The target is the acyl-coenzyme A thioesterase PaaI (HGG motif) from Mesorhizobium.

Target sequence: MAVDAADDTDLIADGWQLVRPSAFVDLIGPFYQRRDEGRTRFCFRVQPKHDNTQGRPHGGMILSFLDEALGLSAHFVRPQETFFTIGFDCQLIGGSVIGDLVVAETQVISATRTLMFIRGDCRVGDRVIASASGTWKRVANKSPW

Starting minibinder: SNYSVSELKKMADDAIDALFEKMLADPSFEKRIEYLEIMKGLGKALFPALEVPDDEVSQEDIDELEKQIEIAKKALQ

All structures and binding outcomes here are computer predictions, not measurements.

## Mutant 1

Problem: Is the L50D mutant's predicted binding stronger or weaker than the starting design's?

Solution: Neither; about equal. Leu50, on the binder's second helix, lies against target Ser110, Thr112 and Phe117. Aspartate keeps only Thr112, but binder Leu46 and Phe47 gain contacts in the same area, which may compensate. The starting design remains the current lead.

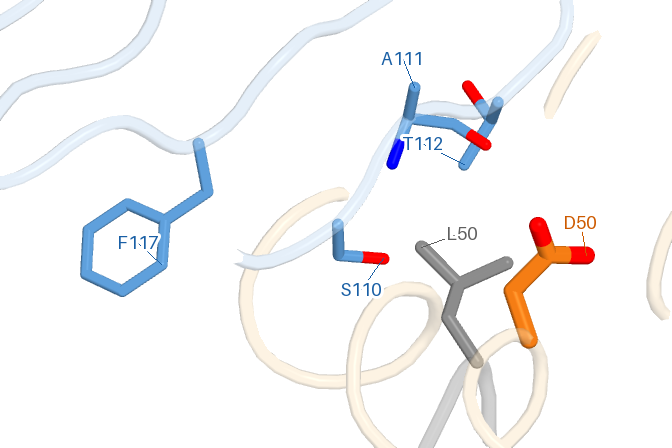
L50D beside target Ser110, Ala111, Thr112 and Phe117, with the old side chain gray, the new one orange and the target's residues blue. These views use one predicted model apiece and draw its polar contacts as dashes; some don't hold up in repeat predictions, and the text doesn't count them.

## Mutant 2

Problem: Where does D13K/L36I/L46A land relative to the current lead?

Solution: Below it, with no reliable binding pose predicted. Asp13, on the binder's first helix, hydrogen-bonds to target Thr112 and Thr114, while binder Leu36 meets target Ile86 and binder Leu46 grazes the surface. Lysine at 13 may be repelled by target Arg113, though the mutations are not tested separately here.

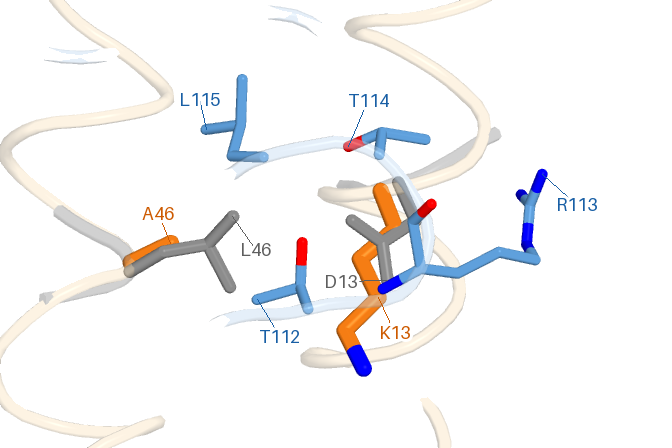
D13K and L46A, laid onto the earlier design's pose, with target Thr112, Arg113, Thr114 and Leu115.

## Mutant 3

Problem: Does F47R improve predicted binding, or is it a liability?

Solution: Neither; it's neutral, and is not kept. Binder Phe47 rests on target Ile109 and Phe117. Arginine retains Phe117, plausibly through its long hydrocarbon stem. Elsewhere, binder Asp13 gains a salt bridge to target Arg113, while binder Leu36 leaves target Ile86.

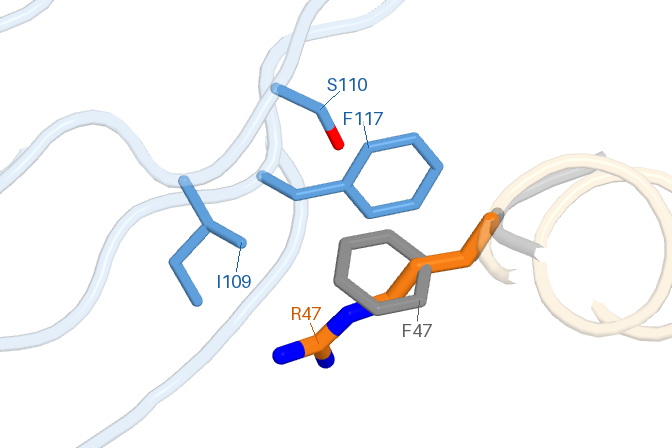
F47R with target Ile109, Ser110 and Phe117.

## Mutant 4

Problem: Pick the word for the predicted binding of V5I/D13L/L50D: stronger or weaker?

Solution: Weaker, and the binder's placement is uncertain. Binder Val5 has no lasting target contact, and L50D alone is neutral. Suspicion therefore falls on D13L, since leucine cannot reproduce aspartate's hydrogen bonds to target Thr112 and Thr114.

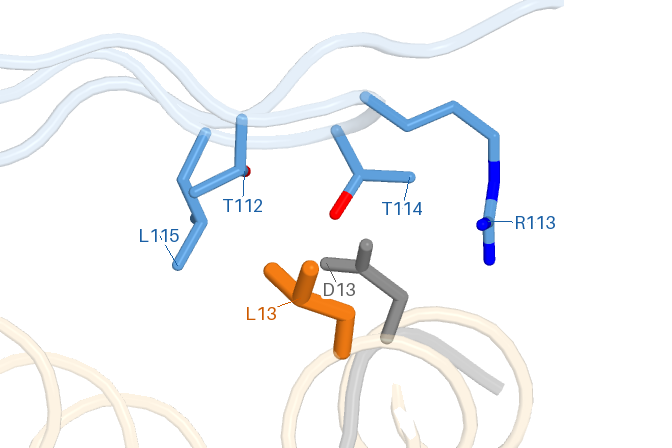
D13L with target Thr112, Arg113, Thr114 and Leu115.

## Mutant 5

Problem: Where do predictions place L24V/G43M relative to the current lead?

Solution: Above it. Binder Gly43 only brushes the target, whereas methionine reaches across the target's strand residues Leu115, Phe117 and Thr135. On the binder's first helix, Val24 meets target Trp145, where leucine had no steady partner. Either new nonpolar contact could explain the gain, and both mutations carry forward.

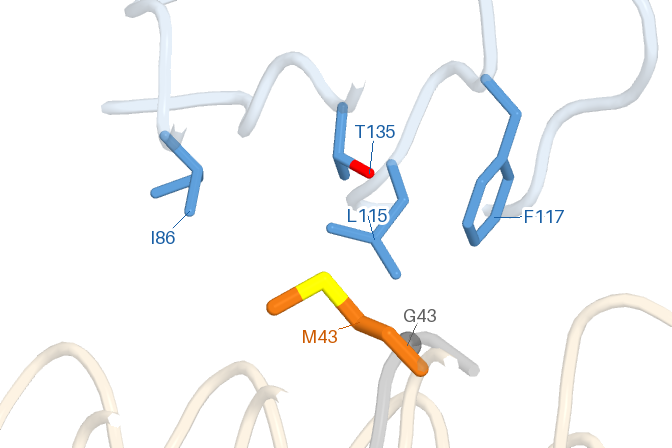
G43M with target Ile86, Leu115, Phe117 and Thr135.

## Mutant 6

Problem: Does L46A improve modelled binding, or is it a liability?

Solution: It's a large liability, leaving no dependable pose. Binder Leu46 only skims target Thr112 and Leu115, so its contacts hardly explain the size of the loss. Its bulk may support the binder's own packing.

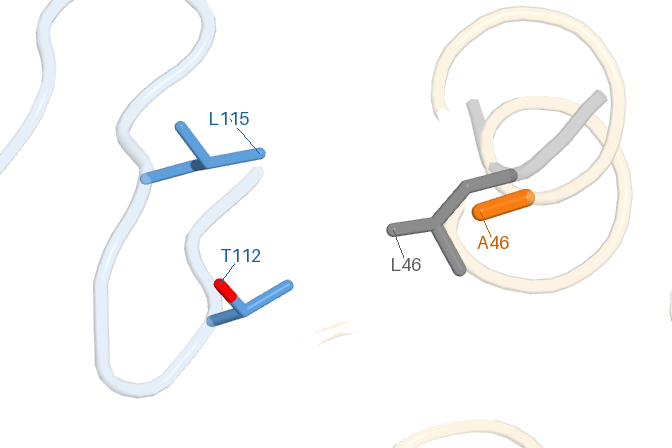
L46A with target Thr112 and Leu115.

## Mutant 7

Problem: Is binding expected to be stronger or weaker with M43G/L46A/L50Y?

Solution: Stronger. Binder Tyr50 lies on target Ala111 and Thr112, where leucine met Ser110, Thr112 and Phe117. Binder Gly43 and Ala46 make only glancing contact. Because L46A alone is harmful and glycine gives up methionine's packing, tyrosine's broad ring is a plausible source of the gain, though it is not isolated. All three mutations enter the current lead.

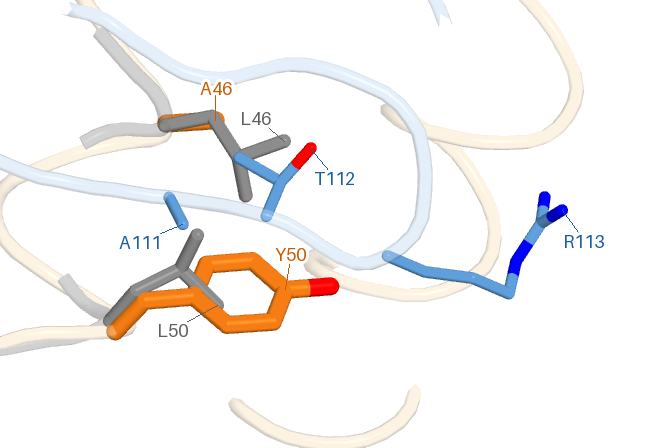
L50Y and L46A, with the old binder laid onto the new pose, beside target Ala111, Thr112 and Arg113.

## Mutant 8

Problem: Where does K10E/K44L/V52P land against the current lead?

Solution: Far below it, with no convincing complex predicted. None of these binder positions has a steady target contact in the current lead, so the cause may be indirect. Removing two lysines makes the binder more negative, and proline restricts the loop after its second helix.

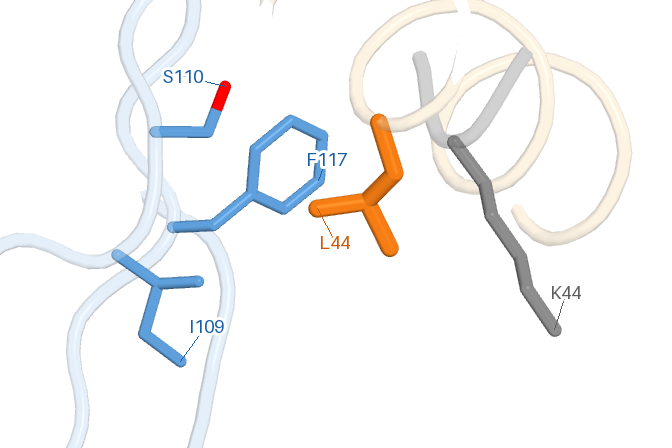
K44L with target Ile109, Ser110 and Phe117.

## Mutant 9

Problem: Is L36F/K40F/F47M a predicted improvement or a liability?

Solution: A large liability, and the binding pose becomes uncertain. In the current lead, binder Phe47 covers target Ser110, Ala111, Thr112, Leu115 and Phe117, a patch that flexible methionine may fill less well. The new rings at binder positions 36 and 40 could also crowd target Ile86.

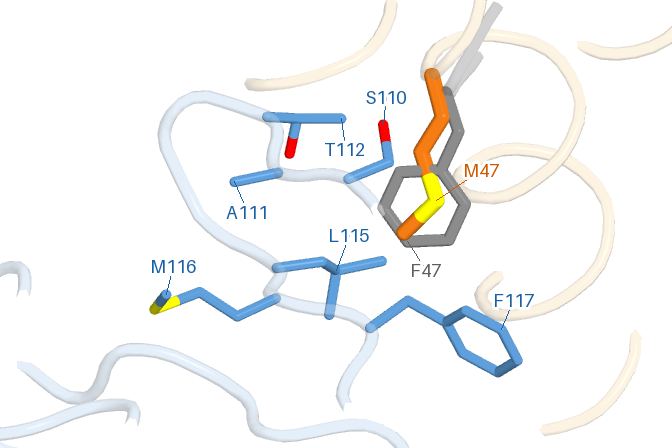
F47M with target Ser110, Ala111, Thr112, Leu115, Met116 and Phe117.

## Mutant 10

Problem: Pick the word for the A46L mutant's predicted binding: stronger or weaker?

Solution: Stronger, by a wide margin. The restored leucine settles against target Thr112, which alanine scarcely reaches, and binder Asp13 gains hydrogen bonds to the side chain and backbone of target Thr114. The larger nonpolar residue may help seat this target loop against the binder. Leu46 joins Val24 and Tyr50 in the current lead.

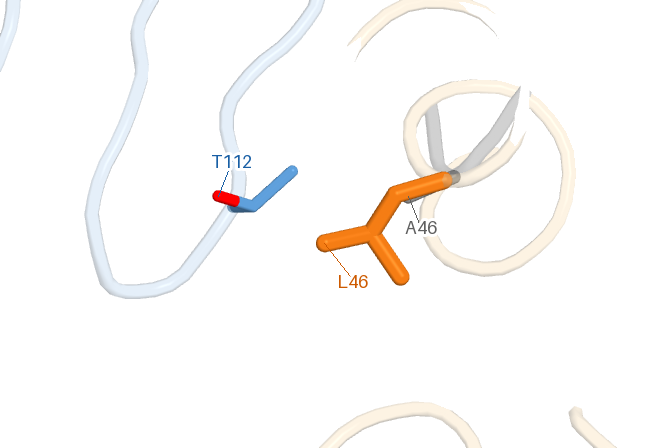
A46L with target Thr112.

## Mutant 11

Problem: Where do predictions put V5I/L46Q/V52K relative to the current lead?

Solution: Far below it. Binder Gln46 still touches target Thr112, but binder Phe47 loses target Leu115 and Met116, and binder Asp13 loses its bond to the backbone of target Thr114. Polar glutamine may be a poor substitute for leucine here. Binder positions 5 and 52 stay off the interface but could also contribute.

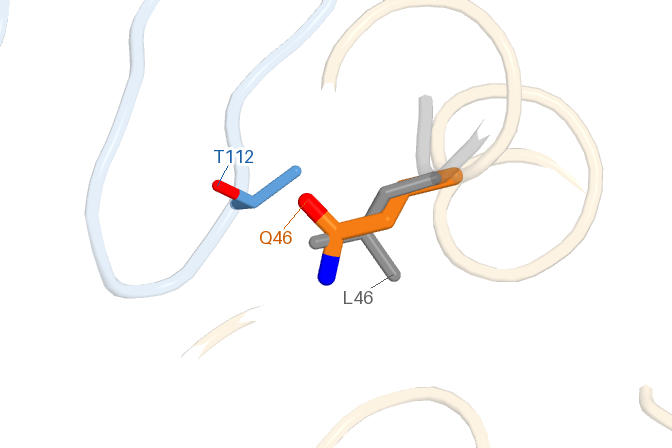
L46Q with target Thr112.

## Mutant 12

Problem: Does M23I/V24L/Y50D improve computed binding, or is it a liability?

Solution: It's a serious liability, with no trustworthy pose. In the current lead, binder Met23 and Val24 meet target Trp145, and binder Tyr50 covers target Ala111 and Thr112. Reshaping the first pair and swapping the ring for a small charged group may disturb both patches.

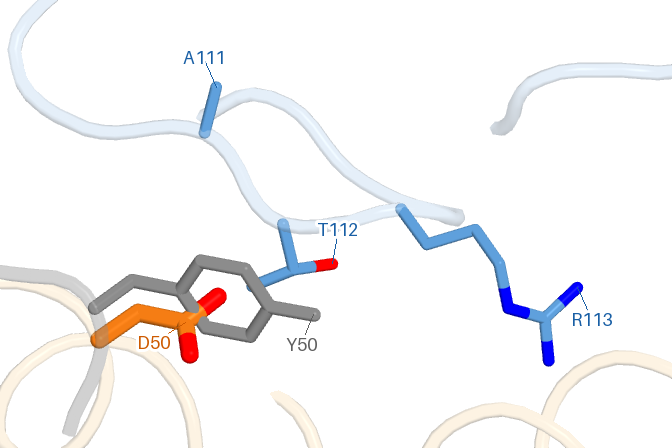
Y50D with target Ala111, Thr112 and Arg113.

## Mutant 13

Problem: Is the modelled binding of R32Y/F47N stronger or weaker?

Solution: Much weaker. Binder Asn47 hydrogen-bonds to target Ser110 and still meets Phe117, but gives up the ring's packing against target Ala111, Thr112, Leu115 and Met116. The polar bond probably cannot repay that loss. Binder position 32 is marginal to the interface before and after, making it the less likely cause.

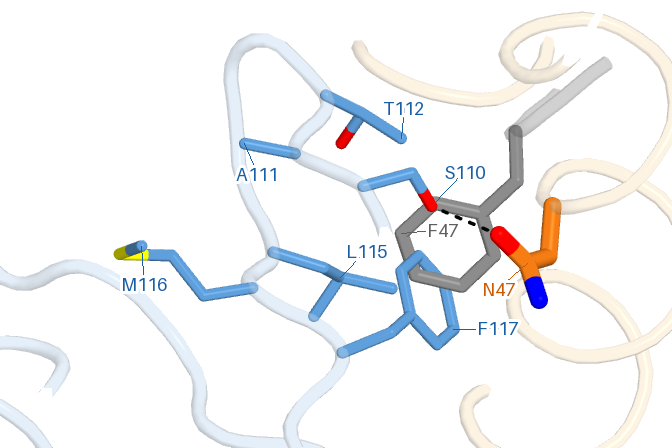
F47N with target Ser110, Ala111, Thr112, Leu115, Met116 and Phe117.

## Mutant 14

Problem: Where does I16D/F20L land relative to the current lead?

Solution: Far below it, and no clear binding arrangement is predicted. Binder Ile16 lies against target Leu115 and Lys137, and binder Phe20 against target Lys137, Val139 and Pro144. Aspartate brings charge into a largely nonpolar contact and leucine offers less surface than the ring, so either could be responsible.

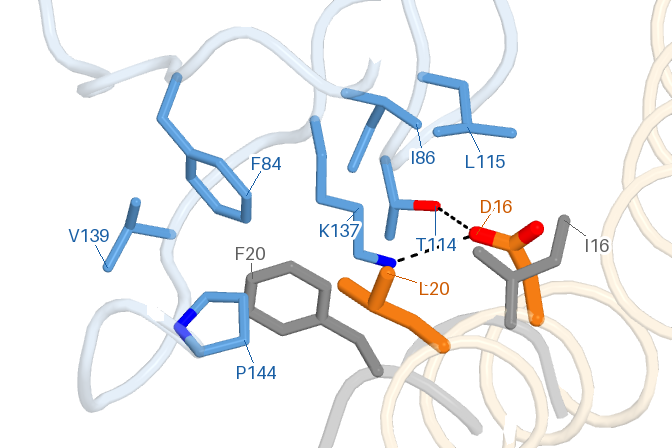
F20L and I16D with target residues including Leu115, Lys137, Val139 and Pro144.

## Mutant 15

Problem: Does K44L alone improve predicted binding, or is it a liability?

Solution: It's a large liability. Neither side chain holds a target contact, so direct packing does not explain it. Binder Asp13 loses its hydrogen bonds to target Thr114 as other contacts form nearby, suggesting an indirect shift. K44L may thus account for some of mutant 8's decline.

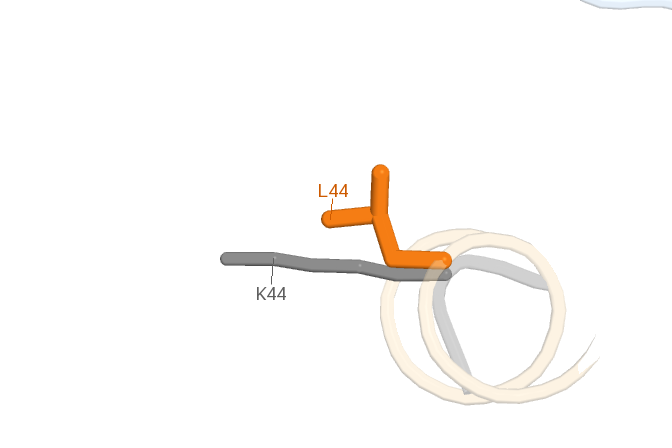
K44L, with no target residue close enough to be drawn.

## Mutant 16

Problem: Pick the word for the expected binding of F20Y/L46F/F47H: stronger or weaker?

Solution: Far weaker. Binder Tyr20 and Phe46 keep their predecessors' partners, but His47 touches only target Ile109 and Phe117, leaving most of phenylalanine's patch. The smaller, more polar ring is the likeliest cause, although the other mutations cannot be cleared.

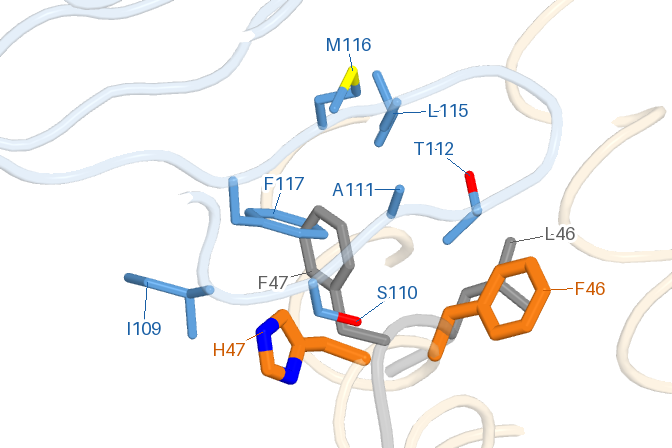
F47H and L46F with target residues including Ile109, Thr112, Leu115 and Phe117.

## Mutant 17

Problem: Where is I33L predicted to land relative to the current lead?

Solution: On par. Neither residue at this position on the binder's second helix engages the target steadily, and the swap preserves size and nonpolar character. The current lead keeps Ile33.

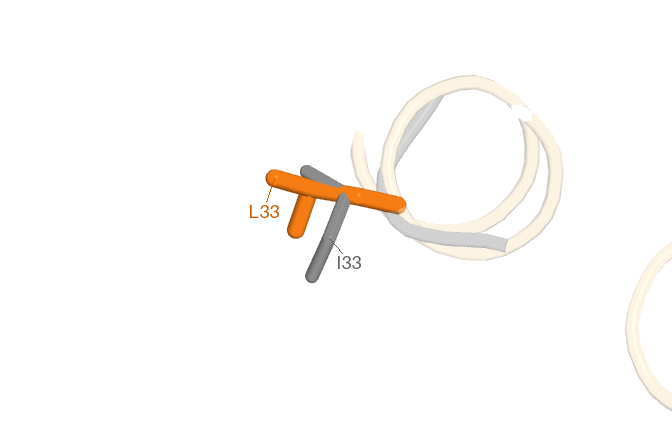
I33L, with no target residue near enough to show.

## Mutant 18

Problem: Does P48K improve modelled binding, or is it a liability?

Solution: It's a major liability. Binder position 48 has no stable target contact either way, but binder Glu51 loses its hydrogen bond to target Ser110. Proline may shape the end of the second helix so that its neighbours face the target.

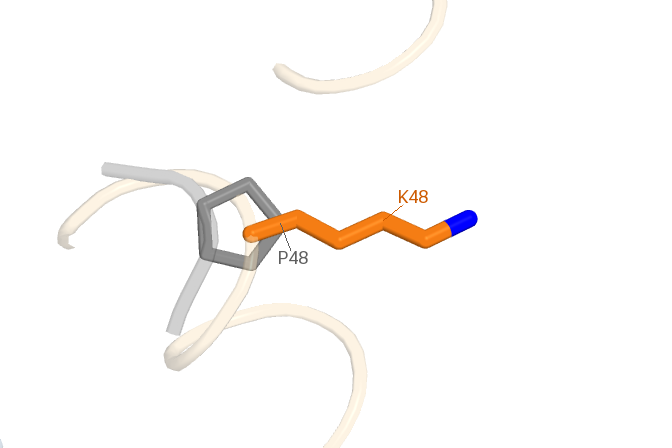
P48K, with no target residue within drawing range.

## Mutant 19

Problem: Is the F29H mutant's predicted binding stronger or weaker?

Solution: Neither; about equal. Position 29, early in the binder's second helix, makes no persistent target contact with either ring, which probably explains the tolerance. The mutation is not kept.

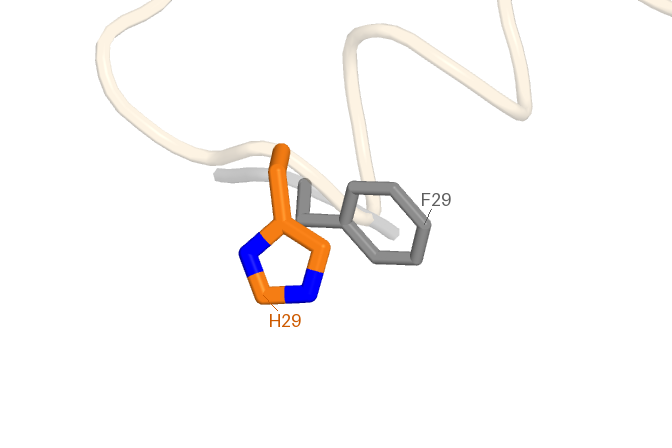
F29H, with no target residue close enough to appear.

## What the target wants

The best design overall is mutant 10, which differs from the start only by L24V and L50Y. It is predicted to bind far better, with a confidently modelled interface.

Final sequence: SNYSVSELKKMADDAIDALFEKMVADPSFEKRIEYLEIMKGLGKALFPAYEVPDDEVSQEDIDELEKQIEIAKKALQ

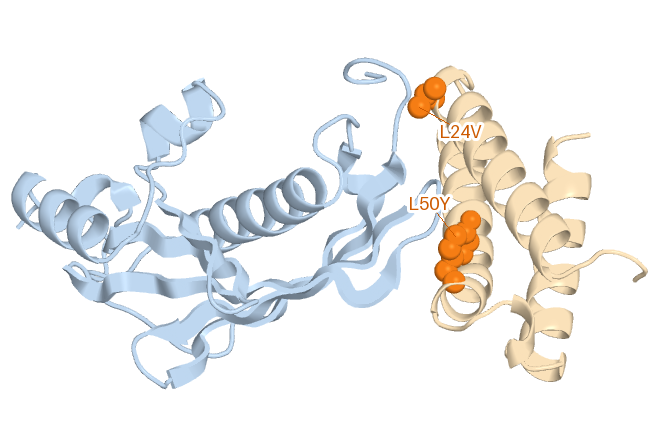
The final complex, with the target pale blue, the binder pale orange and the changed side chains, Val24 and Tyr50, as orange spheres.

On the binder's first helix, the predictions favor acidic residues beside a nonpolar stripe. Asp13 hydrogen-bonds to target Thr112 and Thr114, Asp14 pairs with target Arg113, and Asp17 forms salt bridges with target Arg113, Lys137 and Arg138. Binder Ile16, Phe20, Met23 and Val24 together cover target Leu115, Lys137, Val139, Pro144 and Trp145.

On the second helix, they favor bulky nonpolar or aromatic side chains around target Thr112. Binder Leu46 has the clearest support, far outperforming alanine in two direct comparisons. Binder Phe47 spans the target's strands at Ser110 and Phe117, and binder Tyr50 covers target Ala111 and Thr112. Binder Leu36 adds packing against target Ile86, and binder Glu51 a hydrogen bond to target Ser110.

The predictions argue against shrinking binder Leu46 and, from combined mutations only, against replacing Asp13 or putting charge at 16. Arginine at 47 and aspartate at 50 are tolerated in the starting design, yet every later mutant that replaces Phe47 or Tyr50 fares far worse, always alongside other changes. The predictions also favor keeping binder Lys44 and Pro48: a residue without a steady target contact is not necessarily free to change.